# Single-residue changes in a nanobody against a BlaI/MecI/CopY family regulator

The target is a bacterial BlaI/MecI/CopY family transcriptional regulator.

Target sequence: MKKRDGLTAREENLMNFLWEAREPMTAGEMAEKLEADGWNTVTLFKTVQNLTEEGYLNVAGLEKNKKSYARKLFPALTKEEYYAGIMMKHGIDSRSIADITAAFLGVTDKNSRERDEKVIAKLEEIIGTLRSTGDEKDAD

Starting nanobody, numbered sequentially along the chain: DVQLVESGGGLVQPGGSLRLSCAASESLFSISNMAWYRQGPGEQRELVAVIAPDGLANYADSVKGRFTISRDNAKNMVYLLMSNLRPEDTAVYYCNRNENSPWGQGTQVTVSS

Predicted structure:
Amino acid sequence: MKKRDGLTAREENLMNFLWEAREPMTAGEMAEKLEADGWNTVTLFKTVQNLTEEGYLNVAGLEKNKKSYARKLFPALTKEEYYAGIMMKHGIDSRSIADITAAFLGVTDKNSRERDEKVIAKLEEIIGTLRSTGDEKDAD
Amino acid sequence: DVQLVESGGGLVQPGGSLRLSCAASESLFSISNMAWYRQGPGEQRELVAVIAPDGLANYADSVKGRFTISRDNAKNMVYLLMSNLRPEDTAVYYCNRNENSPWGQGTQVTVSS
């Protein structure tokens, strides 16, 4: 990854689109699907080029288009990897995880109808990670 | 530091099969995409397959239907089952989470008639 403080708001918008799509895409495919969302095609192509040069997008293949080739691109990091890195860069570590999780749940899912097995599974994964780190220290 | 150890390569006849293994660093494995790449003689390294944390896989056209990527998040392992191997599959195979992370030594696969 490049040595910068993260994605701009415009770049984040594009990356969220790609994280939700979950498939490699060419810049042309992105431009077509994002035109209605206010993306200018020239600006999109430049943004994709910059993100690729900075290591946020990787080449996942080539697509033949009659007499030309286009790179299929895919995010180098998952959305969760990206934001975890941002939190760590701001000094948020494992000692704050419980408080941050509680704050997140209190803010984002007040109605609870969307709380499901996936949220529980992720919390269990976090607990497992912390226990592995603690076991390593305790075994020392 | 070394975070990826590829193994399982070898010499095999055309039409044969091999299973590659990759032991990955524990702390980020369960939230990362994992991928296999290969580099043939005189060629650029290319993506072979990628698998998301939840198991969704994408394959290069050249290997689709012959190769299967899988992962075991509990053991921090990634696998590549290669079937119906061809001489063109001869390459050093690498696993990685993306192109920008440090590379391991890879494992040589040689398909020779």
């Amino acid at each position: 990854m490049k040595k910068r403080d993260g994605l701009t708001a415009r770049e984040e918008n594009l990356m969220n689109f790609l994280w939700e799509a979950r498939e490699p895409m060419t810049a042309g495919e992105m431009a077509e699907k994002l035109e209605a969302d206010g993306w200018n095609t020239v600006t999109l192509f430049k943004t994709v080029q910059n993100l690729t040069e900075e290591g946020y997008l990787n080449v996942a293949g080539l697509e033949k288009n009659k007499k030309s080739y286009a790179r299929k691109l895919f995010p180098a990091l998952t959305k969760e990897e990206y934001y975890a890195g941002i939190m760590m860069k701001h000094g948020i570590d494992s000692r704050s995880i419980a408080d941050i999780t509680a704050a997140f749940l209190g803010v984002t899912d007040k109605n609870s109808r969307e709380r499901d097995e996936k949220v529980i599974a992720k919390l269990e994964e976090i607990i497992g990670t912390l226990r592995s780190t603690g076991d390593e220290k305790d075994a020392d | 530091d070394v975070q990826l150890v590829e193994s399982g390569g070898g010499l095999v006849q055309p039409g044969g099969s091999l299973r590659l293994s990759c032991a990955a660093s524990e702390s980020l494995f369960s939230i990362s995409n994992m991928a296999w790449y290969r580099q043939g003689p005189g060629e650029q390294r290319e993506l072979v397959a990628v698998i998301a944390p939840d198991g969704l896989a994408n394959y290069a056209d050249s290997v689709k239907g012959r190769f299967t990527i899988s992962r075991d998040n509990a053991k921090n392992m990634v696998y590549l089952l290669m079937s119906n191997l061809r001489p063109e599959d001869t390459a050093v195979y690498y696993c990685n989470r993306n192109e920008n992370s440090p590379w391991g030594q890879g494992t040589q696969v040689t398909v020779s008639s």

All structures and effects are computed, not measured, and come from comparing predicted interfaces.

## 1. Asn98→Leu

In this binder, Asn98→Leu is predicted to reduce binding. The CDR3 asparagine rests against target Ala76 and hydrogen-bonds to its backbone. Leucine trades that bond for packing with target Phe74 and a backbone bond to target Asn58, while binder Glu99 loses its hold on target Asn58 and Val59. The gains apparently fall short of the losses.

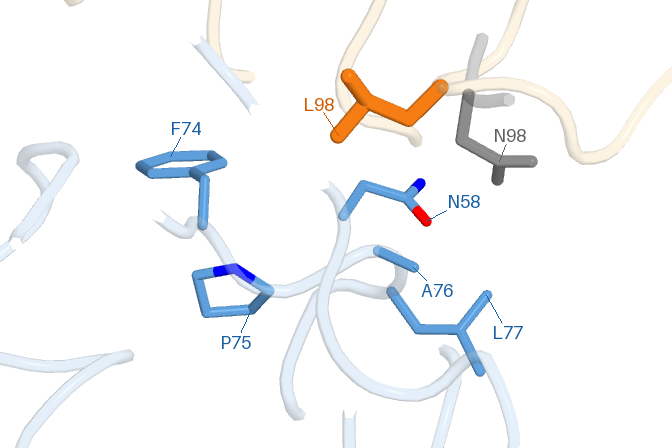
Asn98→Leu near target Asn58, Phe74 and Ala76, with the old side chain gray, the new one orange and target residues blue. Each close-up shows one of several predicted models, with close polar atoms joined by dashes; some don't hold up in repeat predictions, and the text doesn't count them.

## 2. Ser32→Gly

Introduced into the parent sequence, Ser32→Gly sharply loosens predicted binding. This CDR1 serine hydrogen-bonds to Glu81 on a target helix, and the mutant has no reliable binding pose. Losing the hydroxyl is a likely cause, though glycine may also make the loop floppier.

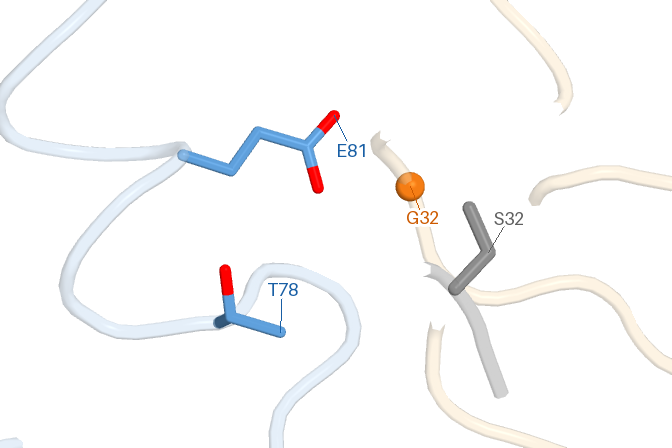
Ser32→Gly near target Thr78 and Glu81.

## 3. Asn58→His

Mutant: binder Asn58→His; predicted classification: affinity-enhancing. Both side chains at this CDR2 position lie against target Pro24, and a flat ring may suit the proline better. Meanwhile, binder Asn100 shifts its hydrogen bond from the backbone of target Gly55 to target Asn58. His58 joins the parent sequence.

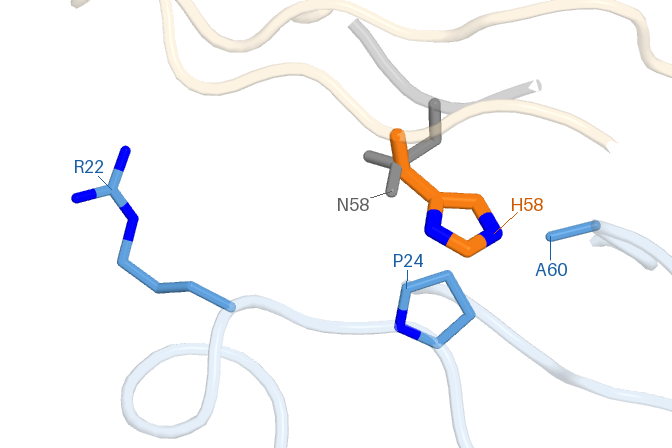
Binder Asn58→His near target Arg22 and Pro24.

## 4. Pro53→Leu

Pro53→Leu greatly reduces this binder's predicted binding. The CDR2 proline sits against target Thr78, and with leucine the complex cannot be modelled with confidence. Proline's compact ring may both fit this spot and hold the loop in shape.

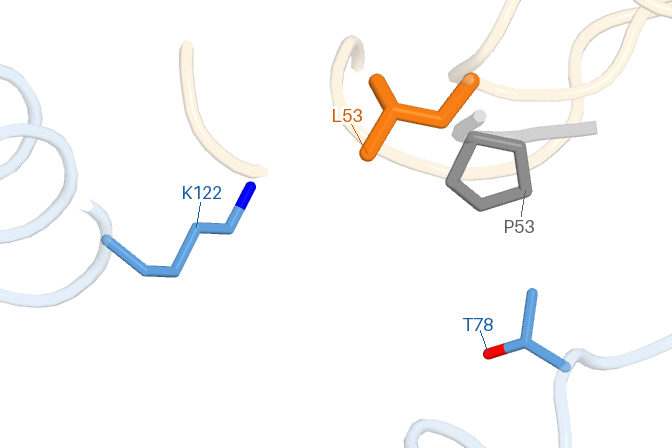
Pro53→Leu near target Thr78 and Lys122.

## 5. Leu28→Phe

Made in the parent sequence, Leu28→Phe roughly preserves predicted binding. Neither side chain at this CDR1 position keeps a consistent contact with the target, so the ring seems to have little to offer. Leu28 stays.

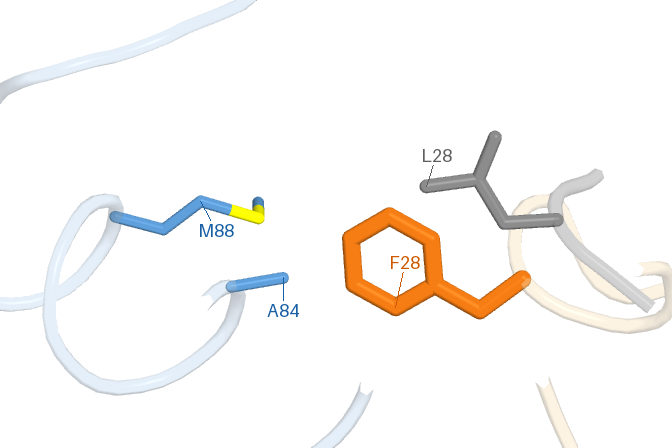
Leu28→Phe near target Ala84 and Met88, with the old binder laid onto the new pose.

## 6. Asn98→Ala

Mutant: Asn98→Ala; predicted classification: affinity-reducing. Alanine only grazes target Ala76, where asparagine both packs and hydrogen-bonds. Binder Glu99 and Asn100 also lose their hydrogen bonds to target Asn58. A methyl group is probably too small to keep this stretch of CDR3 seated.

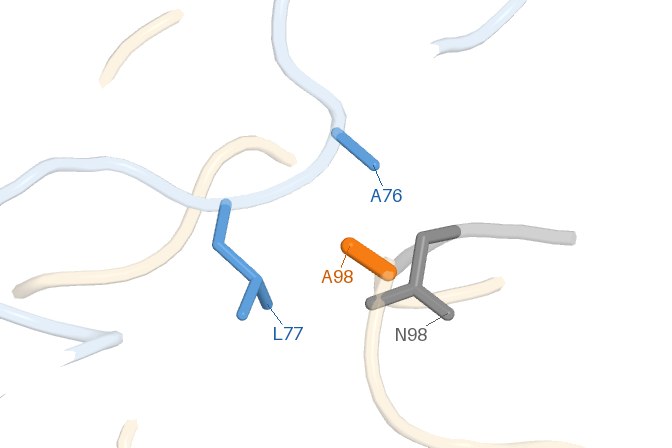
Asn98→Ala near target Ala76 and Leu77, with the old binder laid onto the new pose.

## 7. Asn33→Glu

In this binder, Asn33→Glu is predicted to reduce binding severely. The CDR1 asparagine only brushes target Phe74, Pro75, Thr78 and Glu81, yet its replacement leaves no dependable pose. A negative charge is probably costly against a partly nonpolar patch with Glu81 nearby.

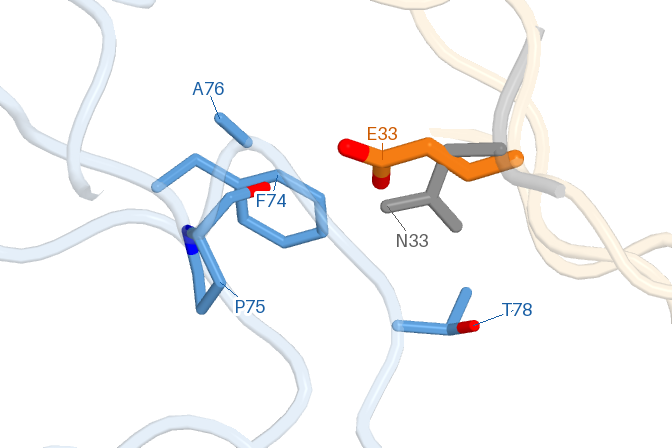
Asn33→Glu near target Phe74, Pro75 and Thr78, with the mutant laid onto the earlier pose.

## 8. Ala52→Leu

Engineered into the parent sequence, Ala52→Leu tightens predicted binding. The CDR2 alanine hardly reaches target Arg22, whereas leucine settles against both Arg22 and Phe74. It probably fills a gap between the arginine side chain and the aromatic ring. Leu52 is carried forward.

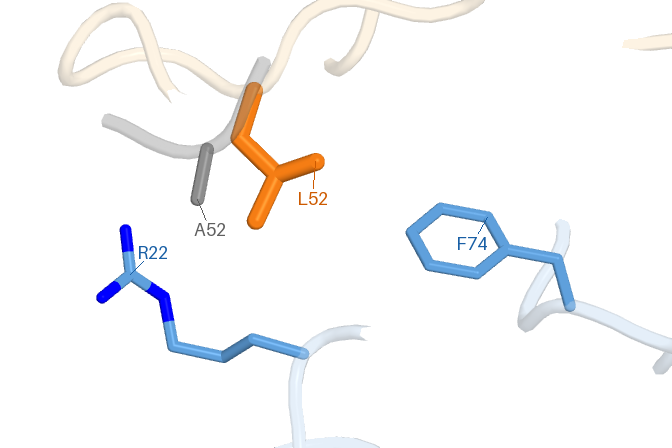
Ala52→Leu beside target Arg22 and Phe74.

## 9. Asn100→Arg

Mutant: Asn100→Arg; predicted classification: affinity-reducing. In the current parent, this CDR3 asparagine touches target Met1 and hydrogen-bonds to the backbone of target Gly55. Arginine finds no lasting partner, and binder Glu99 loses its backbone bond to target Asn58. The short amide seems better matched to the nearby target backbone.

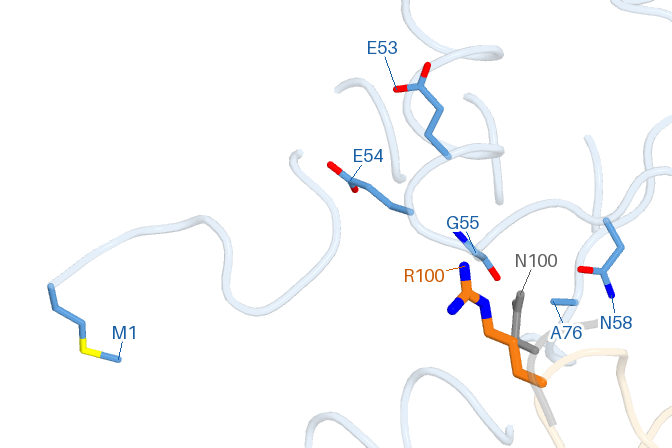
Asn100→Arg near target Met1, Gly55 and Asn58.

## 10. Arg97→His

Arg97→His reduces this binder's predicted binding. The CDR3 arginine forms a salt bridge with target Glu81, while histidine, shorter and mostly uncharged, merely skims target Ala76. Binder Asn98 and Glu99 also lose hydrogen bonds to target Ala76 and Asn58, respectively, suggesting that the bridge helps position the loop.

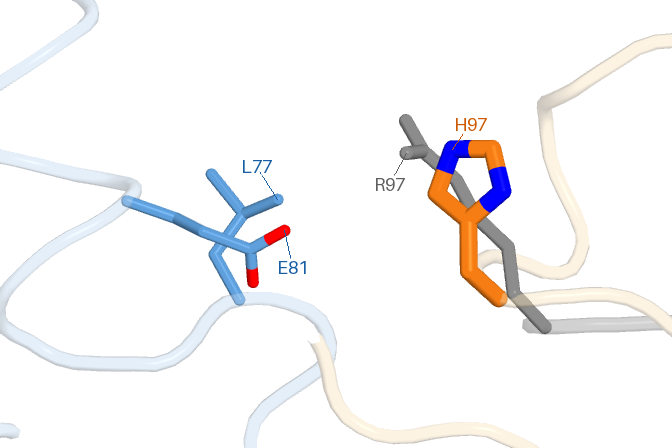
Arg97→His near target Leu77 and Glu81.

## 11. Glu99→Ala

Placed in the parent sequence, Glu99→Ala loosens predicted binding. The CDR3 glutamate lies against Asn58 on a target strand and hydrogen-bonds to it through its own backbone. Alanine has the same backbone atoms but retains only a faint contact, so the longer side chain's packing may hold that bond in place.

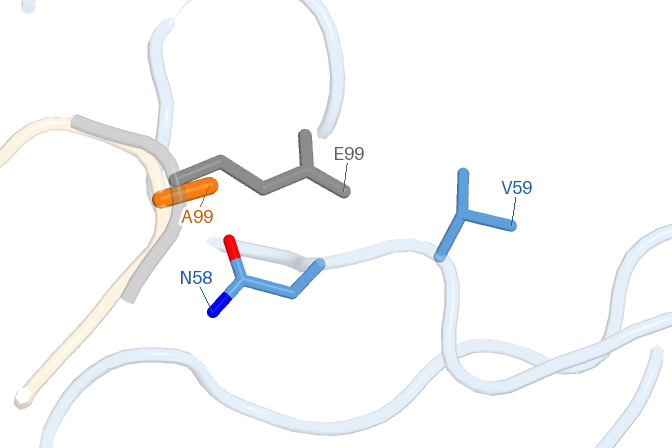
Glu99→Ala near target Asn58 and Val59.

## 12. Arg97→Thr

Mutant: Arg97→Thr; predicted classification: affinity-reducing. As with histidine, the salt bridge to target Glu81 gives way to a glancing contact with target Ala76, and binder Asn98 loses its hydrogen bond. A new bond from binder Ser30 to target Lys122 does not compensate. Both mutants point to a need for reach and positive charge.

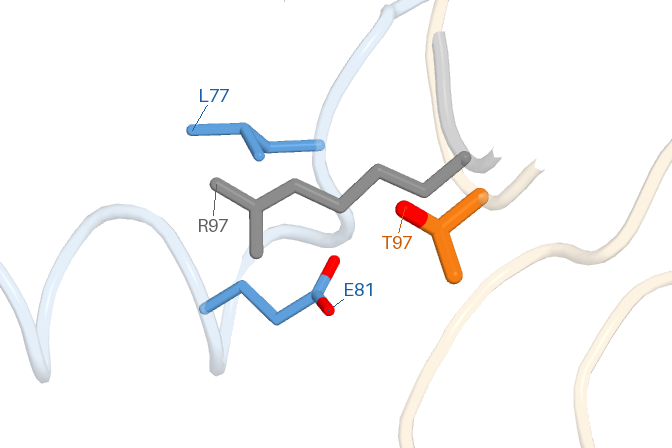
Arg97→Thr near target Leu77 and Glu81.

## 13. Ser32→Asp

In this binder, Ser32→Asp causes a large drop in predicted binding. No trustworthy pose emerges once a carboxylate replaces the hydroxyl that bonds to target Glu81, and the like charges would be expected to repel. Together with the glycine mutant, this suggests that the site suits a small, neutral hydrogen-bond donor.

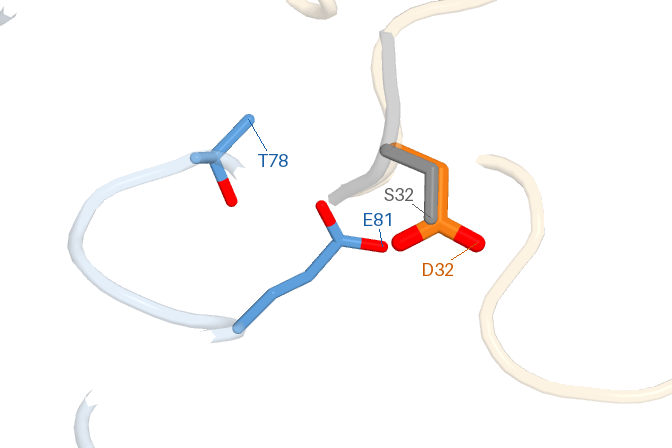
Ser32→Asp near target Thr78 and Glu81, with the mutant laid onto the earlier pose.

## 14. Asn33→Tyr

Built into the parent sequence, Asn33→Tyr tightens predicted binding. Where asparagine makes only light contact, tyrosine lies along target Phe74, Pro75, Ala76, Leu77 and Thr78. Its broad ring probably covers this largely nonpolar stretch without the penalty of glutamate's charge. Tyr33 is kept.

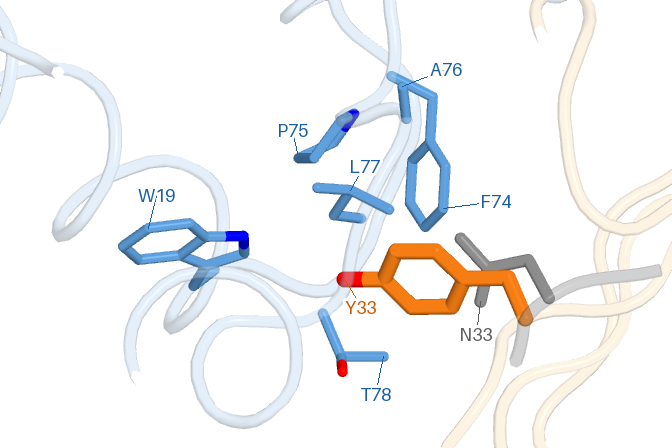
Asn33→Tyr beside the target stretch from Phe74 to Thr78.

## 15. Asp54→Lys

Mutant: Asp54→Lys; predicted classification: strongly affinity-reducing. The CDR2 aspartate forms a salt bridge with Arg22 on a target loop, and the mutant cannot be placed on the target with confidence. Reversing the charge likely turns attraction into repulsion.

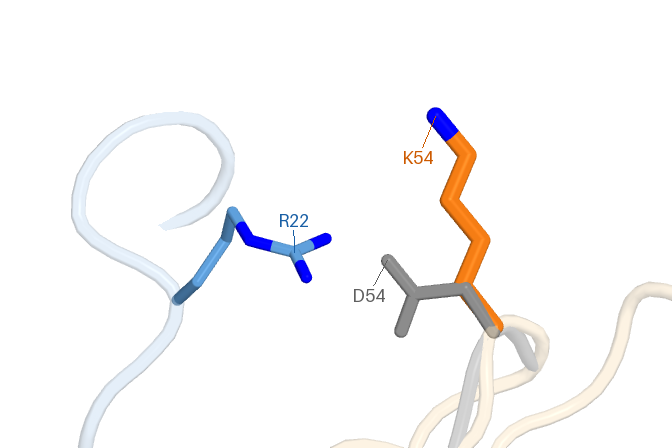
Asp54→Lys near target Arg22, with the mutant laid onto the earlier pose.

## 16. Leu52→Ser

Leu52→Ser greatly reduces this binder's predicted binding. Serine gains a hydrogen bond to target Arg22 but gives up leucine's packing against Arg22 and Phe74. Binder Tyr33 also loses its packing with target Ala76, and binder Val50 with target Phe74. As the comparison with alanine suggests, nonpolar bulk seems to matter here, more than an added hydrogen bond.

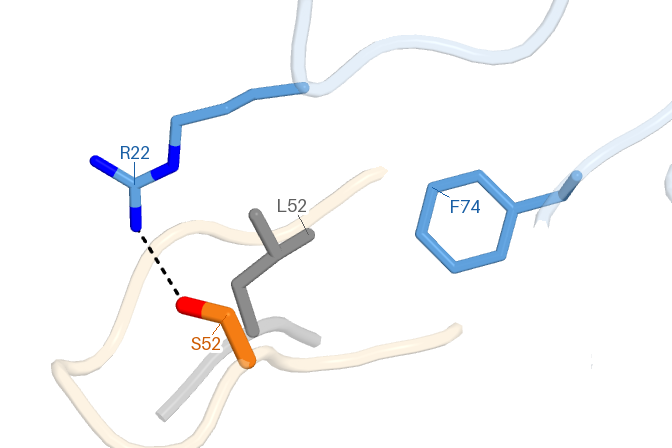
Leu52→Ser beside target Arg22 and Phe74.

## 17. Ser27→Ala

Introduced into the parent sequence, Ser27→Ala essentially preserves predicted binding. Neither residue at this CDR1 position engages the target consistently, so the hydroxyl appears dispensable. The parent keeps Ser27.

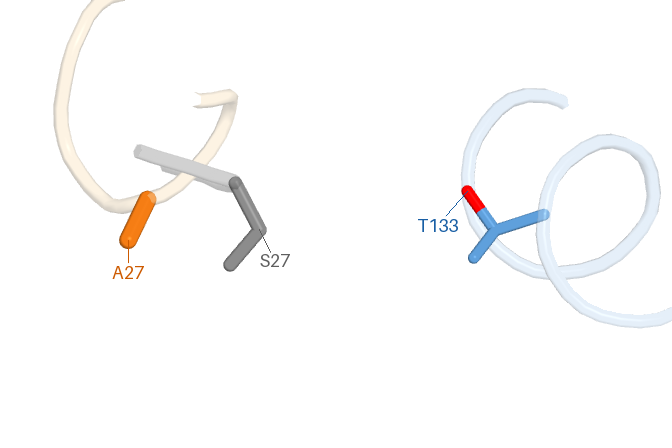
Ser27→Ala, shown with target Thr133.

## 18. Asn98→Met

Mutant: Asn98→Met; predicted classification: about affinity-neutral. Methionine gives up the hydrogen bond to target Ala76, packs against target Phe74 and Ala76, and bonds through its backbone to target Asn58. Binder Glu99 loses its hold on that asparagine, and binder Asn100 its bond to target Gly55.

Leucine makes much the same trade and fares worse, so the contacts do not explain the difference. Methionine's flexibility or the updated parent sequence could be responsible. Asn98 stays.

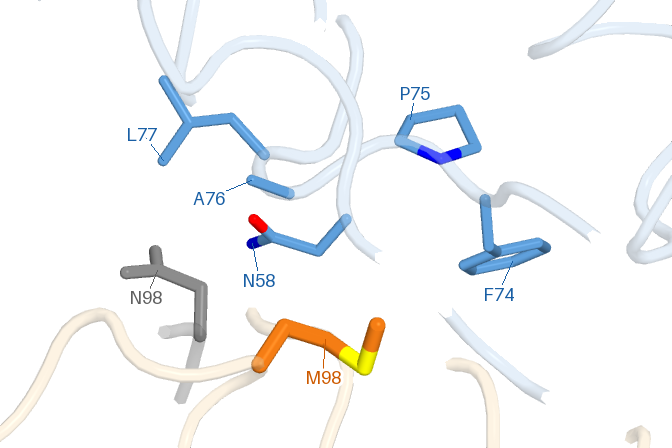
Asn98→Met near target Asn58, Phe74 and Ala76.

## The final design

The best design carries Asn33→Tyr + Ala52→Leu + Asn58→His. It is predicted to bind far better than the starting nanobody, with a confidently modelled interface. In this complex, binder His58 lies against target Glu23 and Pro24 and hydrogen-bonds to the backbone of target Arg22.

Final sequence: DVQLVESGGGLVQPGGSLRLSCAASESLFSISYMAWYRQGPGEQRELVAVILPDGLAHYADSVKGRFTISRDNAKNMVYLLMSNLRPEDTAVYYCNRNENSPWGQGTQVTVSS

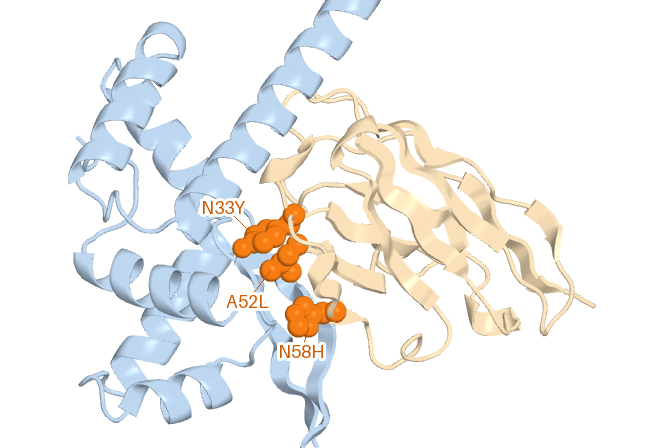
The final complex, with the target pale blue, the binder pale orange and the side chains that differ from the start as orange spheres.

## What this target wants from a binder

The predictions favor fuller packing around target Phe74 and the loop containing Arg22 and Pro24. On the binder, that means an aromatic ring at 33, a bulky nonpolar side chain at 52 and histidine at 58, with proline retained at 53 against target Thr78.

They also favor matched polar partners: binder Ser32 and Arg97 for target Glu81, and binder Asp54 for target Arg22. In CDR3, Glu99 and Asn100 outperform the replacements tried, while position 98 accepts asparagine or methionine but fares worse with alanine or leucine.

The changes predicted to cost most, and so best avoided, are a negative charge at binder position 32 or 33, glycine at 32, serine at 52, leucine at 53 and a positive charge at 54. The changes tried at 27 and 28, which lack stable target contacts, make little predicted difference.